The target is a NIPSNAP domain-containing protein from Deltaproteobacteria bacterium RBG_16_71_12, possibly just one domain of it. Its binding site spans helices, strands and loops, mixing greasy side chains with polar groups. The binder is an antibody Fv, numbered sequentially along each chain.

Target: MYLITRTATLKNASITPKALGWAKEIAGYVNKNYPGFDVQVGLEMFGHARVHWSYSAPTLEKLETANAKLIQDQKYWAMIETAKEFWVDGSLKDTIVMVVP

Starting design: VH: QVQLKESGPDLVQPSQTLSLTCTVSGFPVKKFYIHWVRQPPGKGLEWVGTLDFYGSTSYNSALKSRLSISRDTSKNQVFLKLSSLETEDTAMYYCTRVLGFFFVLLAMAYWGQGTSVTVSS VL: DIQMTQTTSSLSASLGDRVTFSCRASQDIENRLNWYQQKPDGTVKLLIFYASLLHSGVPSRFSGSGSGTDYSLTIANLEQEDFATYFCQQDDEYPLTFGSGTKLEIK

Predicted complex (target, then binder):
């Protein structure tokens, strides 16, 4: 079991409501069309202006399979293309944690 | 199958501009991060810069004033331009691709074979 | 900038040996540490990402460990193809930085 978190830093306070709306919309799209990841959206409570997408997978192979399908998903990439202006350039970061039984 | 191939001149003069092309196949370049990495003779690997899937760049601070990384998504190509060349820019140059989108770790999962560049009078 | 230190420039070992490569970061990099193998012909491949995760197609005799600032790559039961140079690299923050490499030579 792996827990994965993607983070991105909000470009400024004025776009925050729109960026959060978009973050929820893309998480909802993935949850509907790629079931089993249970993507949740969070905003950091203290210190940093970062949005989190958190999800899980039983194996890295399942992540690779979903990634291969997402590369071909025209609607997903159309959504990604609308989000360039929400985030500080170069702030996208992934964290992978292996769950200890 | 994922492949990356670097091409460009193998000998250039100081003060000129280096222009390298990375031609990729087996994946669409616009959906992945691409890195450029170099290795001077007898030395270690040095990150040159990164192009993200939005087309935004991050550069090695020592090279930033002379460096431009860009792409042509219709040809599946990424470009490196390094101006005001110095003999210290002599190196093997590699382009690399990251693992994938869901785990966009900046780990360099696929490497080209490299192209040798000599900067000499 | 994060400095990556590989103190040992070369190691000598025999076929069948177990060897360990060390890598230290100048600050906590939260397991964002990758290991690469460079063969003498210049070909480079990813072995380990995120400190301990084995890249697809890499033999199980390779393993990664560590956390915080201190990381290790271990090769069990050395084979002829394993004699190469090994680089660590952090991807916690830009600029991305490599260690200087450790060359593994046949004894």
């Amino acid at each position: 079991m792996y827990l994965i978190t993607r983070t991105a830093t909000l470009k400024n306070a004025s776009i925050t409501p729109k960026a959060l709306g978009w973050a929820k919309e893309i998480a909802g799209y993935v949850n509907k069309n790629y079931p089993g990841f249970d993507v949740q959206v969070g905003l950091e409570m203290f210190g940093h202006a970062r949005v989190h997408w958190s999800y899980s997978a039983p194996t890295l192979e399942k992540l690779e399979t979903a990634n291969a399908k997402l590369i071909q998903d025209q609607k997903y990439w159309a959504m990604i293309e609308t989000a360039k202006e929400f985030w500080v350039d170069g702030s996208l970061k992934d964290t992978i944690v292996m769950v200890v039984p | 199958q994922v492949q990356l191939k670097e091409s460009g001149p193998d000998l250039v003069q100081p003060s000129q501009t280096l222009s390298l092309t990375c031609t990729v196949s087996g994946f669409p370049v616009k959906k992945f991060y691409i890195h450029w990495v170099r290795q001077p003779p007898g030395k270690g690997l040095e990150w040159v810069g990164t192009l993200d899937f939005y087309g935004s760049t991050s550069y090695n601070s020592a090279l930033k004033s002379r460096l431009s990384i860009s792409r042509d998504t219709s040809k599946n190509q990424v470009f490196l331009k390094l101006s005001s060349l110095e003999t210290e820019d002599t190196a093997m140059y590699y382009c690399t691709r990251v693992l994938g989108f869901f785990f966009v770790l900046l780990a360099m999962a696929y490497w080209g074979q490299g192209t040798s560049v000599t900067v000499s009078s | 900038d994060i400095q990556m230190t590989q103190t040992t420039s070369s190691l000598s070992a025999s076929l069948g040996d177990r060897v360990t490569f060390s890598c230290r970061a100048s600050q906590d990099i939260e397991n964002r540490l990758n290991w690469y193998q460079q063969k003498p012909d210049g070909t480079v491949k990813l072995l380990i990402f995120y400190a301990s995760l084995l890249h697809s197609g890499v033999p199980s005799r390779f393993s990664g460990s560590g956390s915080g600032t201190d990381y290790s790559l271990t090769i069990a039961n050395l084979e002829q193809e394993d004699f190469a140079t090994y680089f660590c690299q952090q991807d916690d923050e830009y600029p991305l930085t490599f260690g200087s490499g450790t060359k593994l030579e046949i004894k």

Every structure and outcome here is computed from a modelled interface, not measured. Each candidate is built from, and compared with, the best design so far, called the reference.

## Candidate 1

Q: What do heavy-chain Y54T and F102I do together with light-chain Y50H?

A: They bring a large predicted loss. Heavy-chain Y54 originally meets target I80 and K84, heavy-chain F102 lies against target Y55 and N67, and light-chain Y50 covers target T95 and I96. The candidate cannot be placed reliably, so its contacts are unknown. Shrinking these aromatics together plausibly removes too much support.

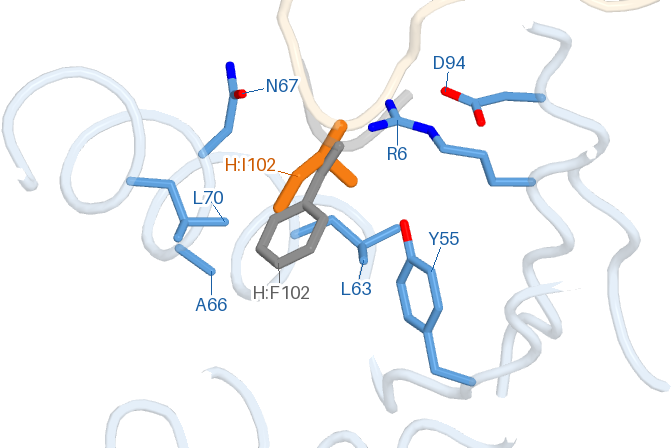
Heavy-chain F102I near target Y55 and N67, with the old side chain gray, the new one orange and target residues blue. These views use one predicted model apiece and draw its polar contacts as dashes; a bond that most other predictions lack is treated as absent in the text.

## Candidate 2

Q: How do heavy-chain F53L and V104Q fare?

A: Computed binding goes down sharply. In CDR-H2, F53 rests against target W77, I80 and L92, whereas leucine only grazes W77. In CDR-H3, Q104 keeps the backbone hydrogen bond to target D94 and adds contact with L92 and K93. The lost hydrophobic cover seems the likelier cause.

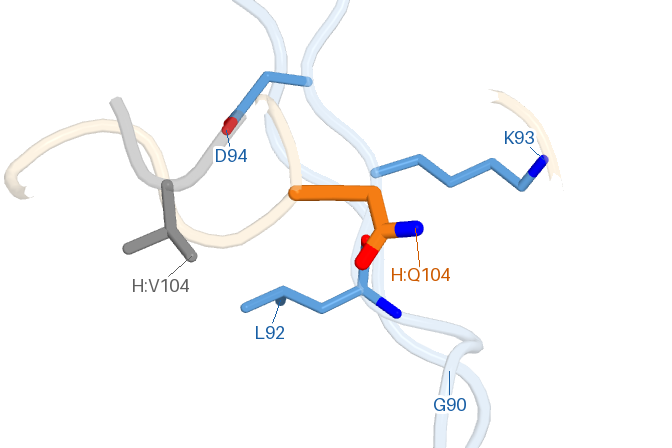
Heavy-chain V104Q near target L92, K93 and D94, with the old binder overlaid on the new pose.

## Candidate 3

Q: What follows from heavy-chain S56N and F103H?

A: Predicted binding holds level. N56 adds a hydrogen bond to target D89. H103 trades contact with target L63 and I96 for a hydrogen bond to N67, while heavy-chain F102 loses its own bond to that residue. Gains and losses may cancel.

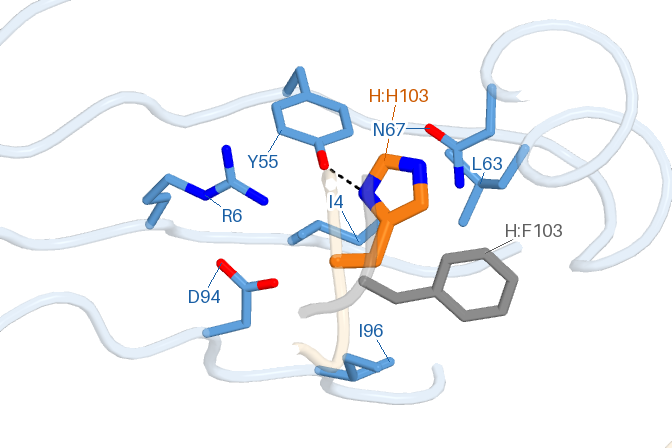
Heavy-chain F103H near target L63, N67 and I96.

## Candidate 4

Q: What about heavy-chain K30N with light-chain L53W?

A: This is a much poorer predicted binder. Heavy-chain position 30 stays peripheral, brushing target W77 instead of E81. Light-chain W53 retains leucine's contact with target L60 and reaches Y2, but light-chain Y50 loses target T95. The bulky ring may disturb CDR-L2, though the contacts hardly explain so large a drop.

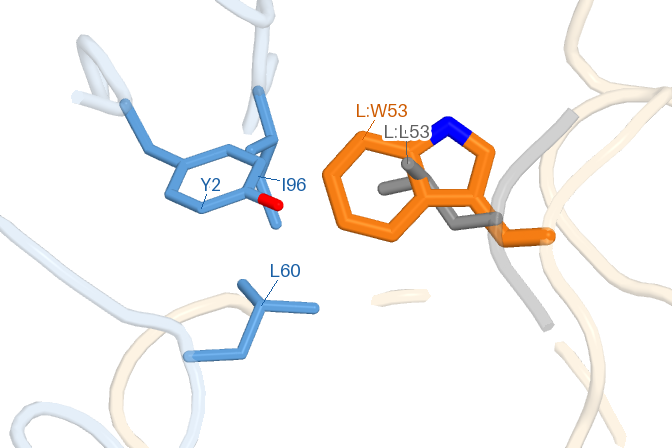
Light-chain L53W near target Y2 and L60.

## Candidate 5

Q: Where do heavy-chain S58M and V104F lead?

A: To a predicted gain, making this the new reference. S58 only skims target G90, while methionine lies against D89, which heavy-chain S56 stops touching. F104 preserves the backbone bond to target D94 and adds a ring against L92. Both larger side chains probably bury more surface, and either could be responsible.

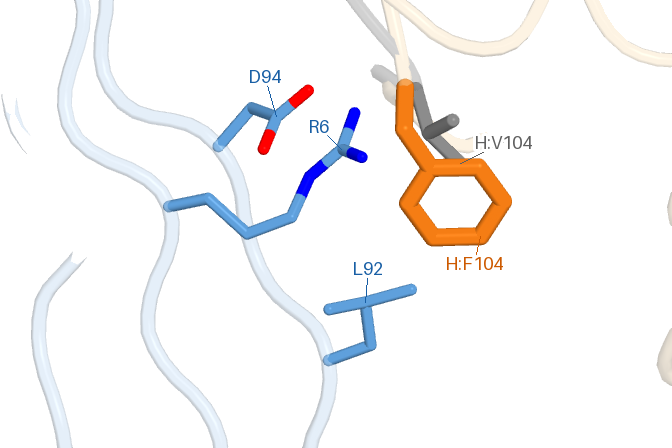
Heavy-chain V104F near target R6, L92 and D94.

## Candidate 6

Q: How does heavy-chain Y33R perform with light-chain L53P?

A: It underperforms badly in silico. Heavy-chain position 33 grazes target L92 before and after, and light-chain position 53 still meets target L60, so contacts reveal little. Arginine's charge may be awkward beside a leucine, or proline may strain CDR-L2.

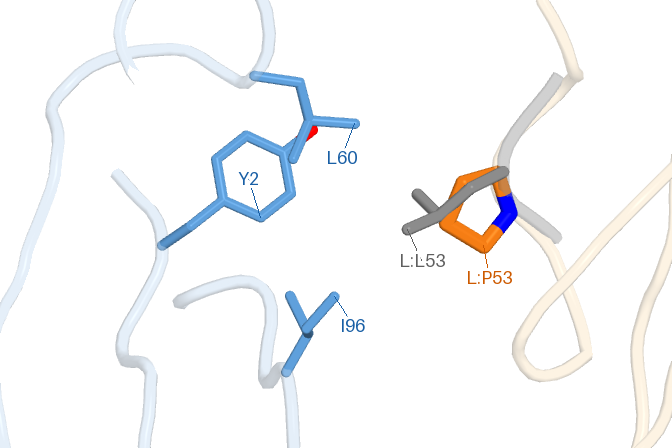
Light-chain L53P near target L60 and I96.

## Candidate 7

Q: What happens with heavy-chain F102K and F104N plus light-chain R32W?

A: The candidate is predicted to bind far worse. Heavy-chain K102 still touches target N67 but gives up Y55, A66, L70 and the backbone hydrogen bonds. Heavy-chain N104 has no stable contact, abandoning target L92 and D94. Light-chain W32 covers target K93 through T95 without arginine's hydrogen bonds. Polar replacements seem ill suited to the hydrophobic surfaces these phenylalanines covered.

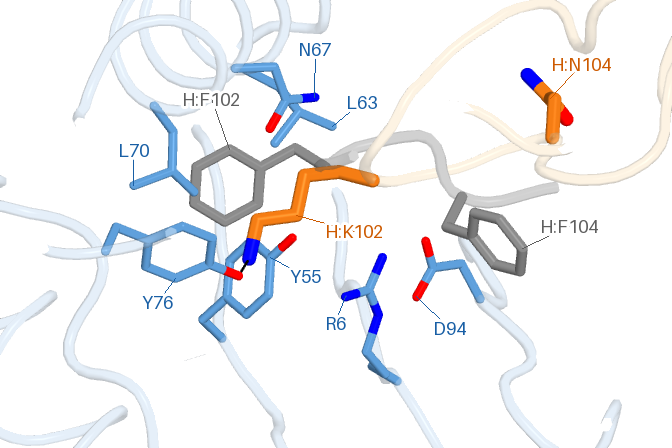
Heavy-chain F102K and F104N near target Y55, N67 and D94.

## Candidate 8

Q: What comes of heavy-chain G100R and L105Y in CDR-H3?

A: Computed binding goes down. R100 makes fuller contact with target N67 than glycine does, but Y105 loses leucine's contact with target D94 and merely brushes I96. Heavy-chain F102 also leaves target A66, suggesting that the added bulk shifts the loop.

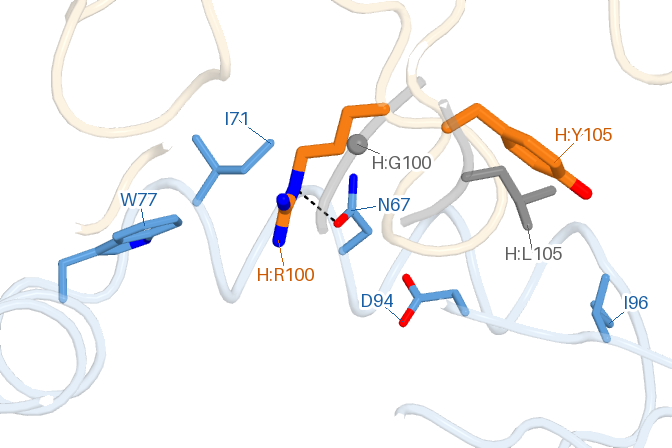
Heavy-chain G100R and L105Y near target N67, D94 and I96.

## Candidate 9

Q: How do heavy-chain M58F and light-chain E93D compare with the reference?

A: They are about even in silico. Heavy-chain F58 keeps target D89 and adds G90, which light-chain Y94 relinquishes, so coverage may simply change hands. Neither acid at light-chain position 93 consistently touches the target.

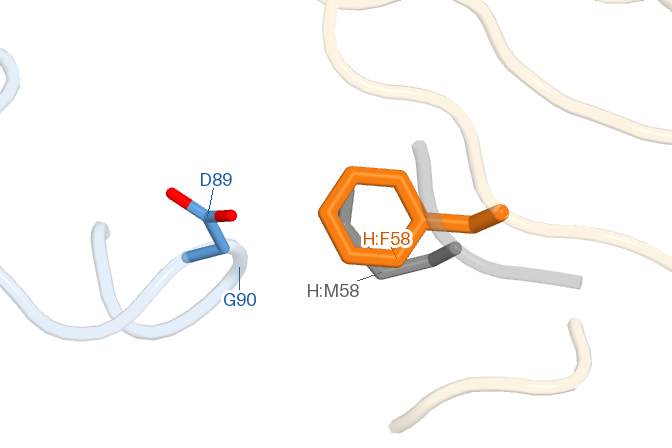
Heavy-chain M58F near target D89 and G90.

## Candidate 10

Q: What does heavy-chain F103H do alongside light-chain Y50M?

A: The pair gives a predicted loss. Heavy-chain position 103 moves from target L60 and I96 to W77. Light-chain M50 loses tyrosine's hydrogen bond to the target I96 backbone and only skims T95 and I96. Because F103H is tolerated in candidate 3, suspicion falls on Y50M, although the histidine sits differently here.

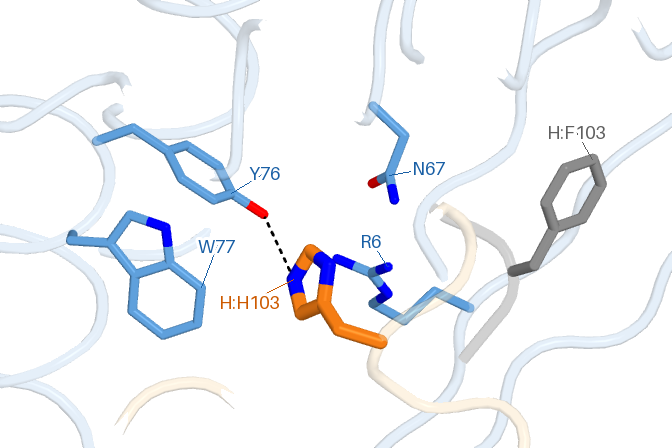
Heavy-chain F103H near target N67 and W77, with the old binder overlaid on the new pose.

## Candidate 11

Q: What is the effect of heavy-chain P28S and light-chain R32H?

A: Computed binding scarcely moves. Heavy-chain S28 forfeits only a glancing contact with target I71. Light-chain H32 keeps contact with target K93 and a bond to the D94 backbone, but loses the bond to T95. Removing arginine's positive charge beside that lysine may compensate.

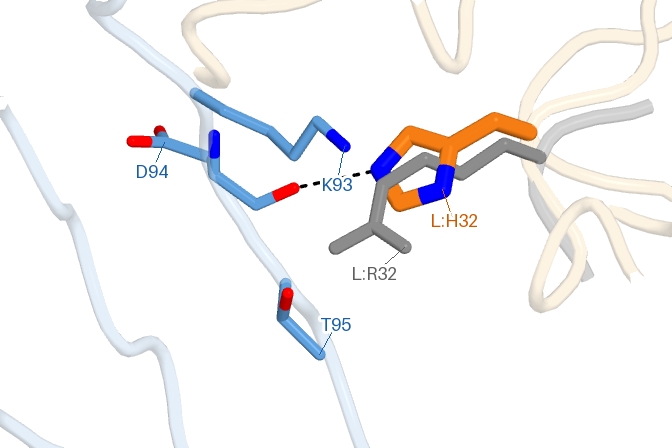
Light-chain R32H near target K93, D94 and T95.

## Candidate 12

Q: How do heavy-chain Y54W and F103L fare with light-chain R32Y?

A: They make a better predicted binder, which becomes the reference. Heavy-chain W54 keeps the hydrogen bond to the target I80 backbone and contact with A83 and K84, though not E81. Heavy-chain L103 retains target I96 and exchanges L60 for L63. Light-chain Y32 preserves arginine's hydrogen bonds to target D94 and T95 without placing a positive charge beside K93. That relief is a plausible contributor, but no change is isolated.

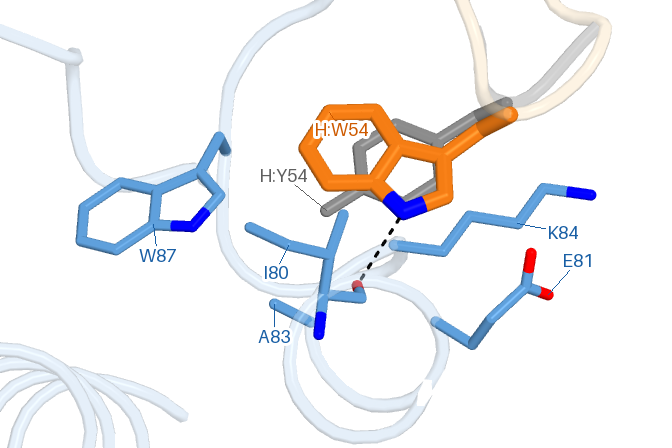
Heavy-chain Y54W near target I80, A83 and K84.

## Candidate 13

Q: What results from heavy-chain W54F and F104V with light-chain Y32R?

A: The candidate underperforms in silico. Heavy-chain F54 touches the same residues but has no donor for the target I80 backbone. Heavy-chain V104 meets target I96 instead of L92 and loses its bonding to D94. Light-chain R32 returns a like charge beside target K93. Each could contribute.

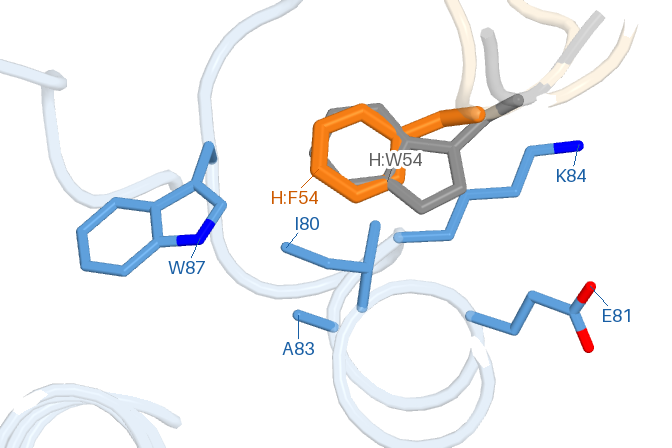
Heavy-chain W54F near target I80, A83 and K84.

## Candidate 14

Q: And heavy-chain L103F and F104V with light-chain Y32H?

A: There is no clear predicted change. Heavy-chain F103 covers target L63 and I96 as leucine does. Heavy-chain V104 trades target L92 for R6 and this time keeps a backbone bond to D94, which may matter more than the ring. Light-chain H32 drops the bond to target T95 but stays beside K93.

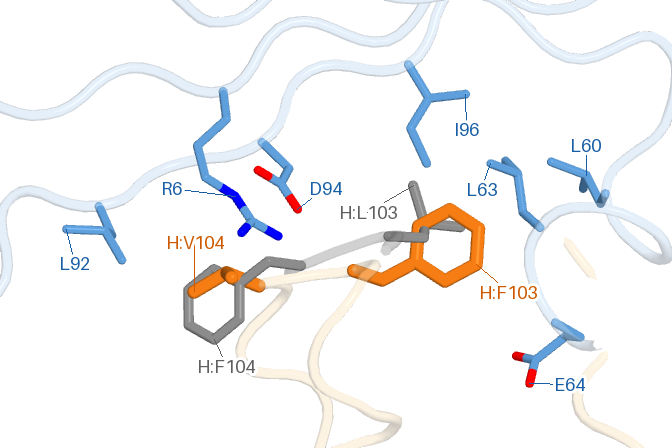
Heavy-chain L103F and F104V near target R6, L63, D94 and I96.

## Candidate 15

Q: What do heavy-chain W54Y and S56K achieve with light-chain D92F?

A: Predicted binding stays about the same. Heavy-chain Y54 matches tryptophan's contacts, including the bond to target I80. Heavy-chain K56 turns a marginal position into salt bridges with target E85 and D89, but approaches positively charged K11. Light-chain F92 loses the salt bridge to target K93 while keeping its backbone bond. The electrostatic effects may balance.

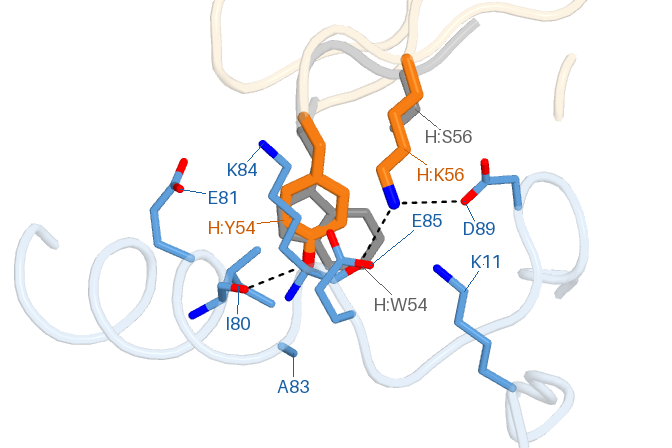
Heavy-chain W54Y and S56K near target K11, I80, E85 and D89.

## Candidate 16

Q: How does heavy-chain P28I combine with light-chain Y32R and Y50K?

A: The combination is predicted to bind worse. Heavy-chain I28 loses proline's contact with target I71. Light-chain R32 again sets a positive charge by target K93, and light-chain K50 loses the backbone bond to target I96, now only brushing it. Both light-chain changes echo earlier losses, suggesting that this strand favors the tyrosines.

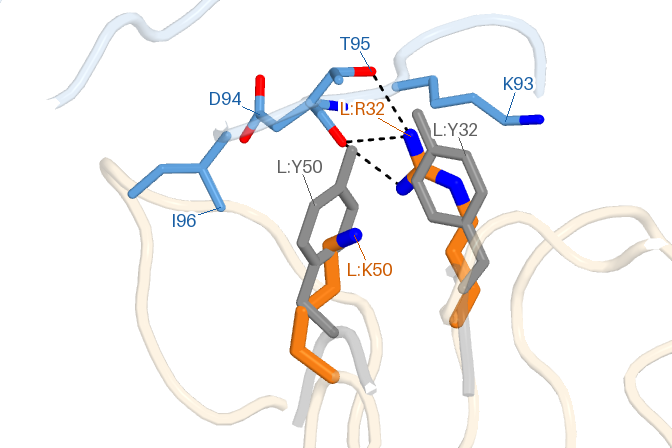
Light-chain Y32R and Y50K near target K93, T95 and I96.

## Candidate 17

Q: What happens with heavy-chain L103Q and light-chain D91S?

A: Computed binding goes up, and both changes are kept. Heavy-chain Q103 leaves target L63 and I96 and only grazes D94, while light-chain position 91 has no lasting contact in either form. Meanwhile, heavy-chain F101 moves from target Y76 and W77 to F37, Y55 and L63. The benefit may therefore be indirect, through a resettled CDR-H3, and cannot be assigned to either change.

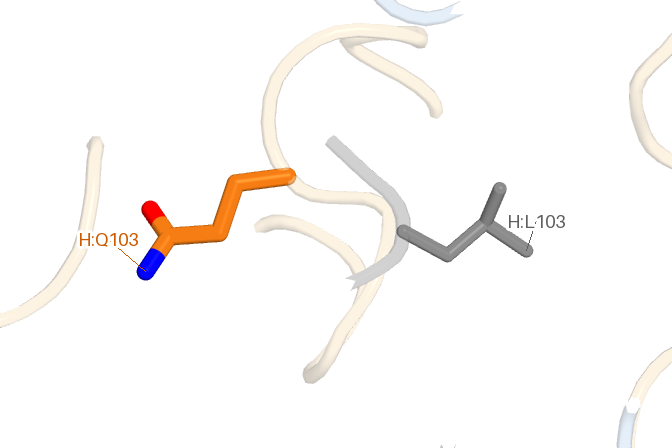
Heavy-chain L103Q, with the old binder overlaid on the new pose and no target residue near enough to draw.

## What the target wants

Candidate 17 is the best overall, with a confidently modelled interface and a large predicted gain over the start. It carries heavy-chain Y54W, S58M, F103Q and V104F, and light-chain R32Y and D91S.

Final design: VH: QVQLKESGPDLVQPSQTLSLTCTVSGFPVKKFYIHWVRQPPGKGLEWVGTLDFWGSTMYNSALKSRLSISRDTSKNQVFLKLSSLETEDTAMYYCTRVLGFFQFLLAMAYWGQGTSVTVSS VL: DIQMTQTTSSLSASLGDRVTFSCRASQDIENYLNWYQQKPDGTVKLLIFYASLLHSGVPSRFSGSGSGTDYSLTIANLEQEDFATYFCQQSDEYPLTFGSGTKLEIK

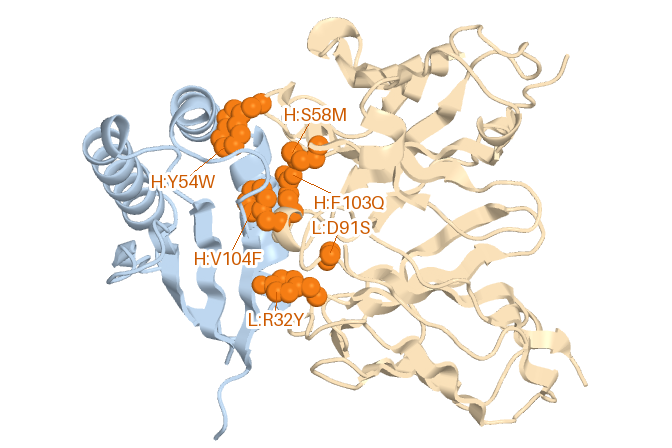
The final complex, with the target pale blue, the binder pale orange and side chains differing from the start as orange spheres.

Since the changes always come in groups, preferences at single positions are inferences. The predictions favor a hydrophobic CDR-H3, with heavy-chain F101 against target F37, Y55 and L63, and heavy-chain F102 now against target I4, L60, L63 and I96. Heavy-chain position 104 suits phenylalanine, or sometimes valine, with its backbone bonded to target D94. Heavy-chain position 103 can be polar.

In CDR-H2, they favor heavy-chain F53 against target W77 and I80, a tryptophan or tyrosine at heavy-chain 54 that bonds to the target I80 backbone, and methionine or phenylalanine at heavy-chain 58 beside target D89. Along the target strand from K93 to I96, they favor light-chain Y50 and a tyrosine or histidine at light-chain 32, rings that can also hydrogen-bond.

The predictions argue against replacing heavy-chain F102 or light-chain Y50, shrinking heavy-chain F53, crowding CDR-H3 at positions 100 and 105, putting tryptophan or proline at light-chain 53, and returning arginine to light-chain 32 beside target K93.